Designing a minibinder against a bacterial SRPBCC family protein

The target is a bacterial SRPBCC family protein: MCCHPITTPFSITRTAHTTATPDQVMPLILDFHEWELWSPWEGLDPQLNRRCTGPDSGVGAKYGWSGNATAGEGTMEITAATDTSADIALHFTKPFTADNRVRIAVPPSASGGSDLTWTMSGENTLPARFFFAVFRMEKTLAKQFDRGLAQLAAVVEGGTQR

The starting binder is: GLMPYNLRDIVIAIRNGDYTDEDARDSARALRRLPRGSAEARLFLETMHASFEEMIREGDDSESARRFRDFAARRLRSE

Here is the predicted structure of the unmutated complex.
Amino acid sequence: MCCHPITTPFSITRTAHTTATPDQVMPLILDFHEWELWSPWEGLDPQLNRRCTGPDSGVGAKYGWSGNATAGEGTMEITAATDTSADIALHFTKPFTADNRVRIAVPPSASGGSDLTWTMSGENTLPARFFFAVFRMEKTLAKQFDRGLAQLAAVVEGGTQR
Amino acid sequence: GLMPYNLRDIVIAIRNGDYTDEDARDSARALRRLPRGSAEARLFLETMHASFEEMIREGDDSESARRFRDFAARRLRSE
């Protein structure tokens, strides 16, 4: 007898465009220290404990965080990279355990510059399914990805903090 | 930076008007369907209560945040 899966797959993809080239964009993605410049979640918990370990940049670079009930706890690791993409393993331990896959791709655009794509996918266990059902987390995450991509574009184009 | 699965994003969405009356009705419907006696539903309710209580305490106070906190508190007491 076949059992029903206890997880629900999800996938969220957002896109943007920048006049910057892939080699201008990719360093900001491959180095978690640089995420402070563009991440849509930066500053949400000023008492967040965080640590970067491994190489400063690229495959093997790791980032861990532990915060309040709202910020939770988890890790990221760059597991693969090309000149135009990064794959990131995203693991949450609080408020509940989840494993997600992240890919940020920055291919050259046919119209010049780069097309930016941020994809996150995973399988939701019951606690995550409740968050997704009650709070429409796909919609919320999509808005955060749009904000992050816009900020990334602005940083590489010289539109902030210079 | 922080990563997703952060209920503060919901509070920000409410404050900015990105969380509509229709979204609130959908949330209420889904909340009423949460199973009783489920460890996973209890974990969700505990997380929801802690997150909104913390946000209210920090000054991110709204009618929606109070309603979500109070709903979670009532359900946890009746479990």
């Amino acid at each position: 007898m076949c059992c029903h899966p206890i997880t629900t797959p999800f996938s969220i993809t957002r896109t943007a465009h920048t006049t910057a080239t892939p080699d201008q964009v990719m360093p900001l993605i491959l180095d978690f220290h640089e995420w402070e410049l563009w991440s849509p979640w930066e500053g949400l918990d000023p008492q967040l404990n965080r640590r970067c370990t491994g190489p400063d940049s690229g495959v093997g670079a790791k980032y861990g965080w532990s915060g309040n009930a709202t910020a939770g706890e988890g890790t990221m690791e760059i597991t693969a990279a090309t000149d135009t993409s990064a794959d990131i393993a995203l693991h949450f331990t609080k408020p509940f355990t989840a494993d997600n896959r992240v890919r940020i791709a920055v291919p050259p655009s046919a119209s010049g510059g780069s097309d930016l794509t941020w994809t996150m996918s995973g399988e939701n266990t019951l606690p995550a399914r409740f968050f997704f059902a009650v709070f429409r987390m796909e919609k919320t995450l999509a808005k955060q990805f749009d904000r992050g991509l816009a900020q990334l574009a602005a940083v590489v184009e010289g539109g902030t903090q210079r | 930076g922080l990563m997703p699965y952060n209920l503060r994003d919901i509070v920000i969405a409410i404050r900015n008007g990105d969380y509509t009356d229709e979204d609130a009705r959908d949330s209420a419907r889904a909340l009423r369907r949460l199973p009783r006696g489920s460890a996973e539903a209890r974990l969700f309710l505990e997380t929801m209560h802690a997150s909104f209580e913390e946000m209210i305490r920090e000054g991110d106070d709204s009618e929606s945040a109070r309603r979500f906190r109070d709903f979670a508190a009532r359900r946890l007491r009746s479990e």

All structures and outcomes here are computed, not measured, and real binding may differ.

The first trial makes Y5F in the binder's N-terminal loop. Against the parent, meaning the best design so far, it is predicted to tie. Y5 lies against target F92, F96, A128 and F132 and hydrogen-bonds to target N124, whereas F5 keeps no steady contact, and binder P4 loses target M120 and L141. That so much can go at no clear cost suggests these contacts contribute little. The parent stays.

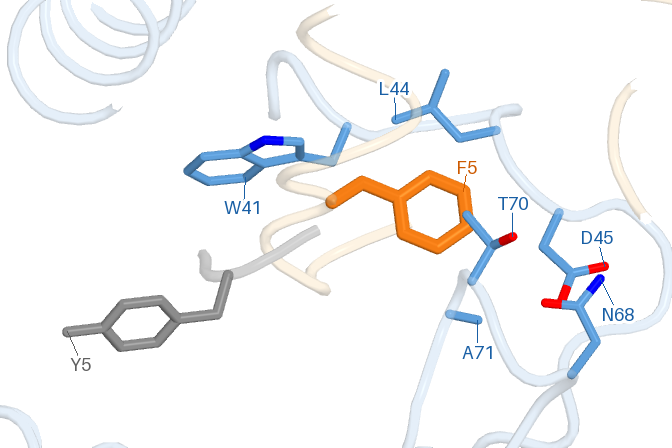
Y5F near target W41, L44 and T70, with the old binder laid onto the new pose, the old side chain gray, the new one orange and target residues blue. The close-ups each come from a single predicted structure, whose polar contacts are dashed; the description keeps to bonds found in a majority of the models.

The next trial pairs L2W in the same loop with F44D in helix 3, giving a loss in predicted affinity. W2 touches target W41, as L2 does. Binder F44 nestles among target F130, F131, V134 and F135, of which D44 reaches only F130. A carboxylate on this greasy patch is the likelier culprit, though neither substitution is tested alone. Both are dropped.

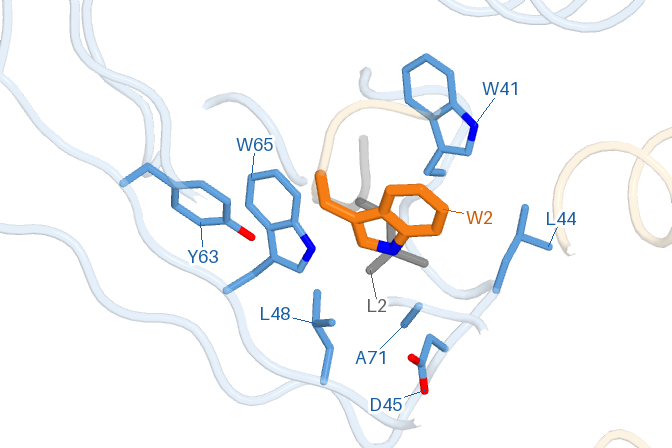
L2W near target W41, Y63 and W65.

The S51A variant, altered in helix 3, is predicted to engage the target more strongly than the parent does. Serine only grazes target A69 and T70, while alanine settles against both. Alanine favors helices and has no hydroxyl to desolvate, which may suit a close approach to this target loop. Contacts also shift elsewhere, with target L141 passing from binder P4 to Y5. S51A is carried forward.

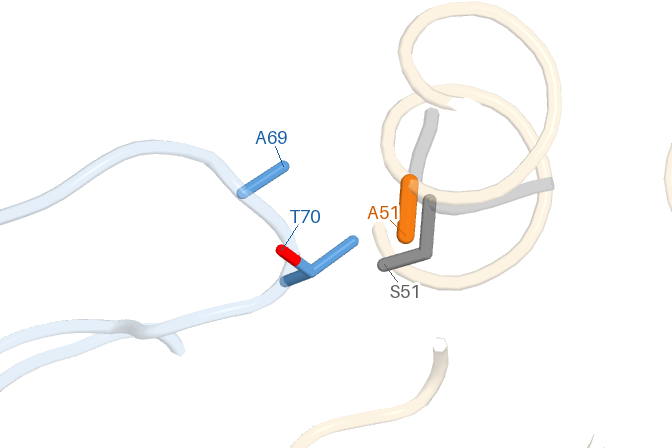
S51A beside target A69 and T70.

Should N16D be adopted in helix 1, the target is expected to be held far more weakly. N16 has no steady target contact, yet the variant cannot be placed on the target with confidence. The added negative charge may be responsible, but the contacts do not explain the result. N16 stays.

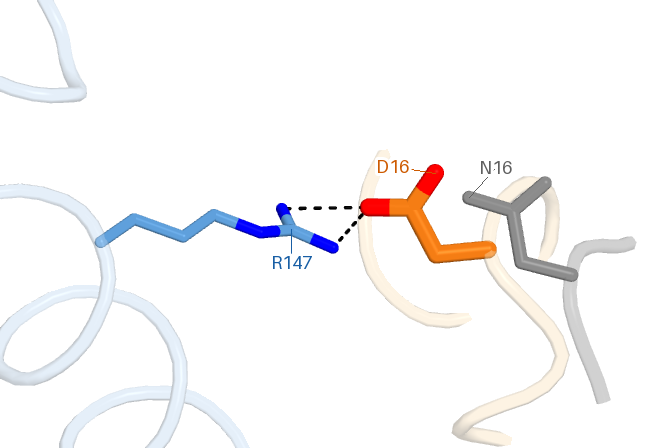
N16D near target R147.

With L7H in helix 1, modelled binding is far worse than the parent's. Leucine rests against target F131 and F135. Histidine instead touches target P95 and hydrogen-bonds to the backbone of target A69, while binder P35 and A41 lose target F130. The new hydrogen bond, even with a new salt bridge from binder D18 to target R147, apparently cannot repay the lost hydrophobic contact. L7 stays.

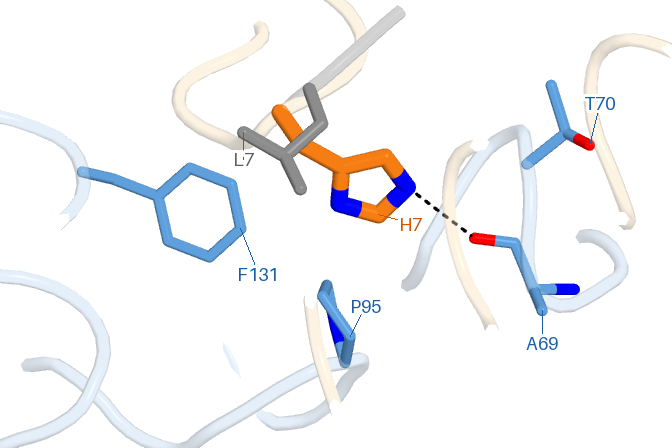
L7H near target A69, P95 and F131, with the old binder laid onto the new pose.

For L2E, back in the N-terminal loop, predicted binding worsens greatly. In the current parent, L2 sits among target F32, W35, Y63 and M76, and with glutamate no reliable binding arrangement emerges. Burying a charge among these aromatic and nonpolar side chains is probably too costly. L2 is kept.

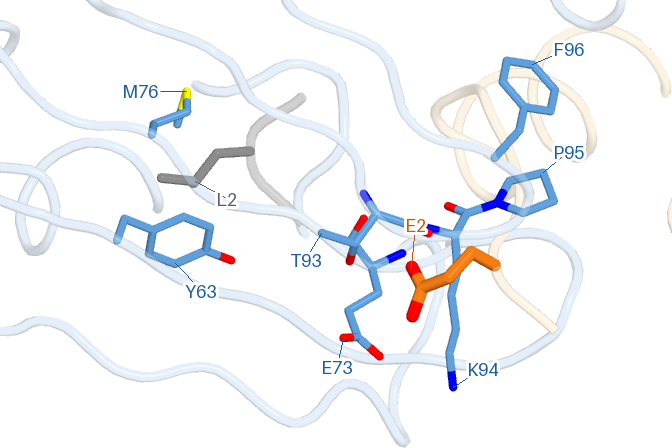
L2E laid onto the parent's pose, with target residues including Y63 and M76.

Y5N in the N-terminal loop and D9A in helix 1 come together, and the pair is predicted to beat the parent. By now Y5 contacts target F92, M120, M137 and L141 and hydrogen-bonds to target N100. The smaller N5 keeps F92 and hydrogen-bonds to the backbone of target T70 and A71. Position 9 trades a hydrogen bond to target W41 for contact with target L141 and a bond from its own backbone to target Q144. Binder N6 also gains target F131 and M137. Smaller side chains may let this segment seat better, but the credit cannot be divided. Both substitutions join S51A in the parent.

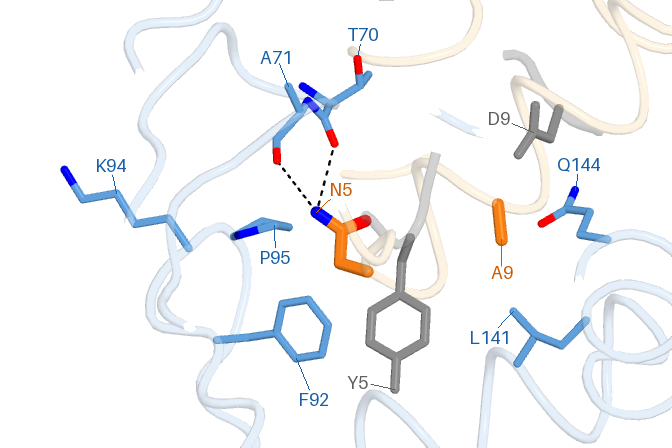
Y5N and D9A with target T70, A71, F92, L141 and Q144.

Combining R8M in helix 1 with M55A in helix 3 gives a large loss in predicted affinity. R8 forms a salt bridge with target D45, hydrogen-bonds to the backbone of target L44 and touches target T70, while M55 has no lasting target contact. The variant's placement is too uncertain to read new contacts from, and this trial alone cannot assign blame. The pair is dropped.

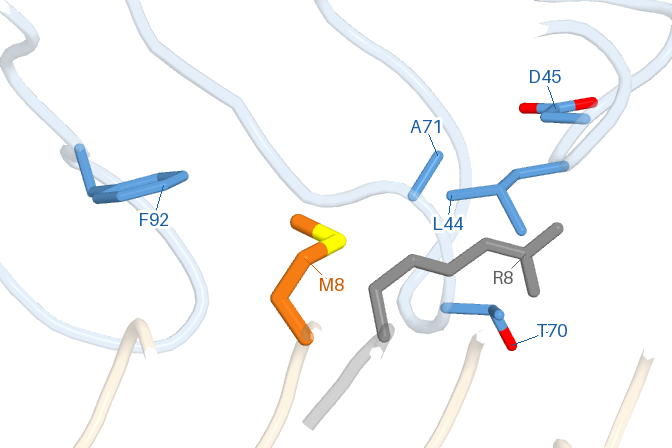
R8M near target L44, D45 and T70.

The variant with R8M alone is predicted to engage the target about as strongly as the parent. Methionine gives up arginine's polar bonds but lies along target L44 and A71, apparently an even trade, and is not adopted. The previous loss therefore points to M55A, alone or in combination. Binder M55 may support the binder's own fold, a role that target contacts would not reveal.

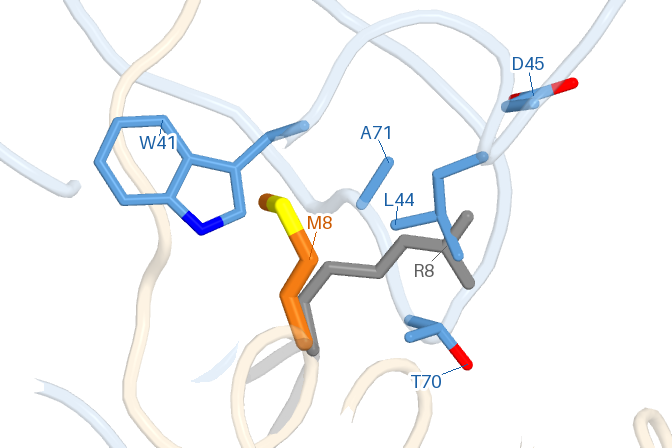
R8M with target L44, D45 and A71.

With Y19Q adopted in the loop after helix 1, the target is expected to be held more tightly. Tyrosine leans on target F135, whereas glutamine only brushes it, so the contacts do not explain the gain. Y19Q becomes part of the parent.

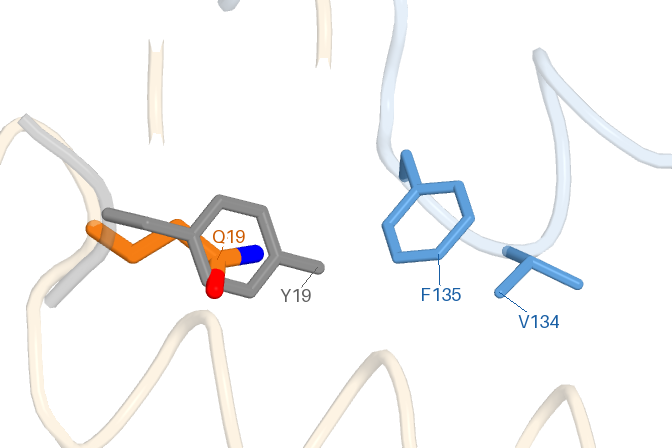
Y19Q beside target V134 and F135.

With E54D in helix 3, modelled binding is about as good as the parent's. E54 hydrogen-bonds to target N68 and T70, and aspartate, one methylene shorter, makes no steady contact. These bonds seem to add little, perhaps because water can serve the same groups. E54 stays.

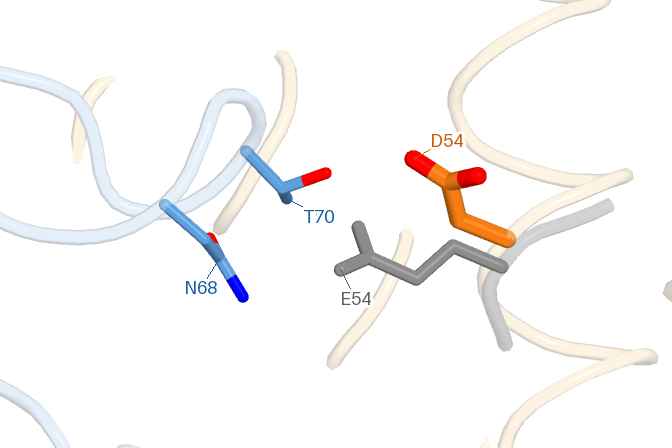
E54D near target N68 and T70.

For L7F in helix 1, predicted binding worsens. L7 now touches target T70 and F131. Phenylalanine keeps F131 and reaches target P95 and F96, but leaves T70, and binder A9 loses target L141. Since histidine also fares poorly here, the site may prefer leucine's branched shape to a flat ring. The parent is unchanged.

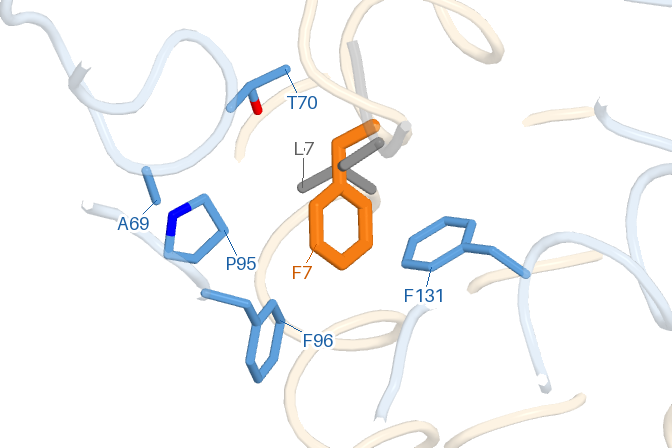
L7F among target T70, P95, F96 and F131.

R8M returns, now on the parent carrying Y19Q, and is again predicted to tie. The salt bridge to target D45 gives way to contact with target L44, while target A71 stays in reach. A long, flexible side chain seems sufficient here, charged or not. R8 is retained.

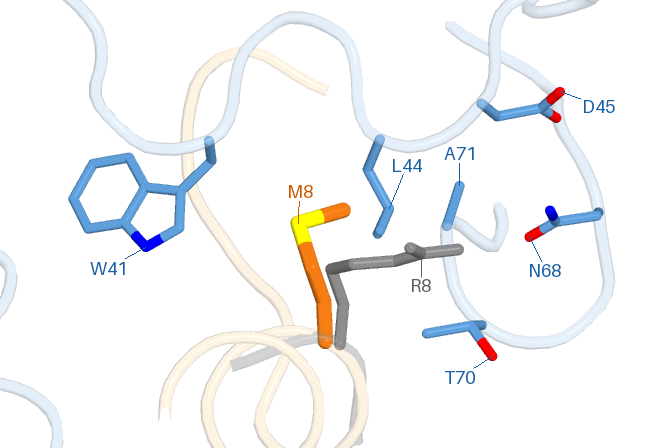
R8M near target L44, D45, T70 and A71.

E58Q in helix 3 leaves predicted affinity about level. Glutamate has no steady partner on the target, and glutamine just skims target N68. The position appears too peripheral for this loss of charge to matter, and E58 stays.

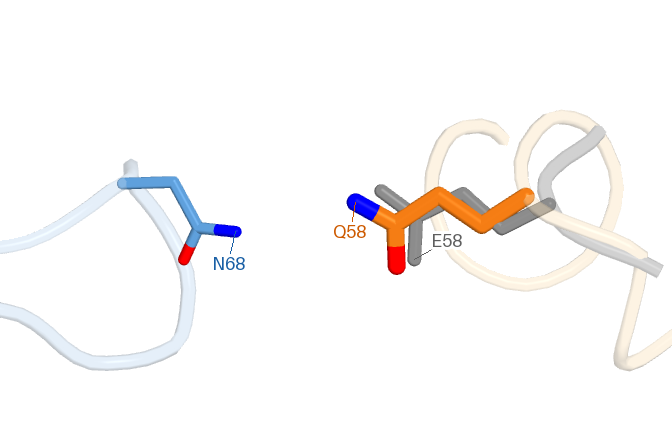
E58Q near target N68.

The P4W variant, altered in the N-terminal loop, is predicted to engage the target far less strongly than the parent. Proline sits against target W41, but tryptophan meets target F92 instead and the binder shifts position. Binder L2 loses target F32 and W35, and binder G1 loses its backbone hydrogen bond with target E42. The added bulk, or the loss of proline's rigidity, probably unseats the loop. P4 stays.

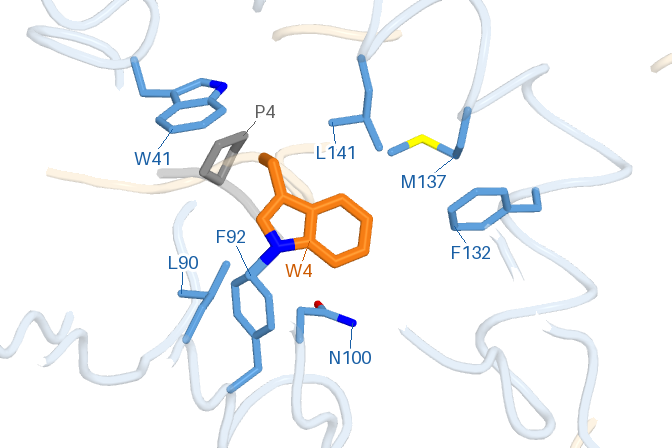
P4W with target W41, L90 and F92.

Should E40D be adopted in helix 3, the target is expected to be held about equally tightly. Both acids touch target L126, so the shorter one seems to do the same job. Binder G1 loses its bond to target E42 here too, suggesting that this bond alone does not explain the P4W result. E40 is kept.

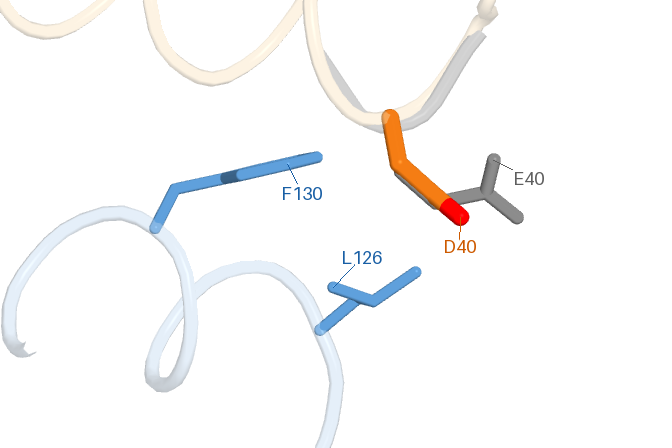
E40D near target L126 and F130.

For N6P and L7F together in helix 1, predicted binding worsens greatly. N6 touches target F131 and M137, and L7 touches target T70 and F131, but each replacement keeps only F131. Binder M3, A9 and T47 lose target F145, L141 and F96, respectively. L7F alone costs less on this same parent, so proline probably adds to the damage, perhaps by constraining the backbone where helix 1 begins. Neither is kept.

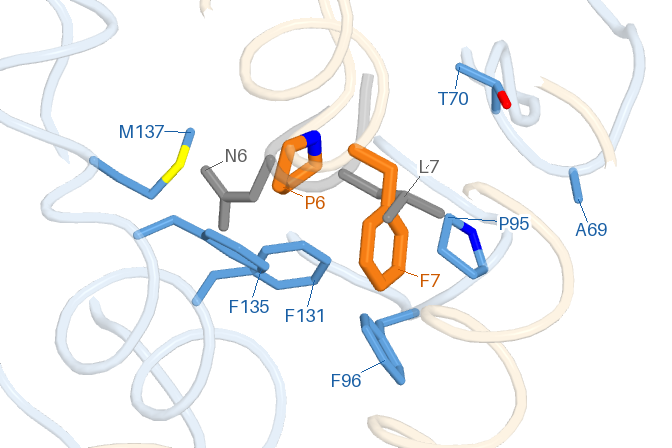
N6P and L7F with target T70, F96, F131 and M137.

The best design carries Y5N, D9A, Y19Q and S51A. It is predicted to bind far better than the starting design, with a confidently modelled interface. Its sequence is: GLMPNNLRAIVIAIRNGDQTDEDARDSARALRRLPRGSAEARLFLETMHAAFEEMIREGDDSESARRFRDFAARRLRSE

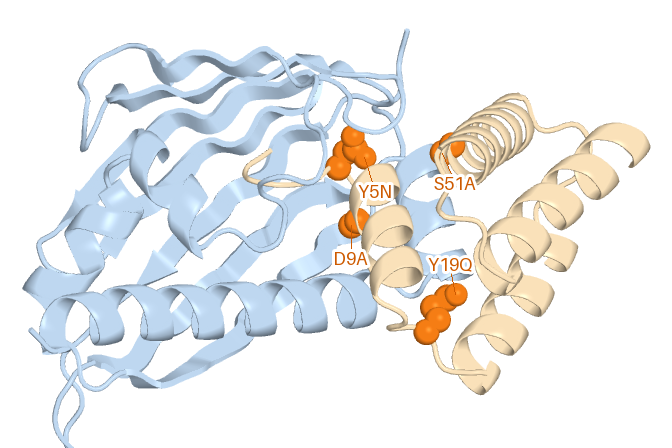
The whole final complex, with the target pale blue, the binder pale orange and the side chains that differ from the start as orange spheres.

The predictions favor a binder that covers two hydrophobic regions of this target. In the first, binder L2, M3 and P4 fit against an aromatic-rich surface that includes target F32, W35, W41 and Y63, where a nonpolar residue at 2 and a compact proline at 4 appear important. In the second, target F130, F131, V134 and F135 are covered by binder L7, F44 and their nonpolar neighbors. Leucine is preferred to either ring tried at 7, and 44 is probably best kept hydrophobic.

Around these regions, the predictions favor alanine at binder position 51 against target A69 and T70, glutamine at 19, and the pairing of asparagine at 5, which bonds to the target backbone, with alanine at 9. Binder positions 8, 40, 54 and 58 tolerate the single substitutions tried, even where a salt bridge or hydrogen bond is lost. The predictions argue against acids at binder positions 2, 16 and probably 44, tryptophan at 4 and, on the evidence of paired substitutions only, proline at 6 and alanine at 55.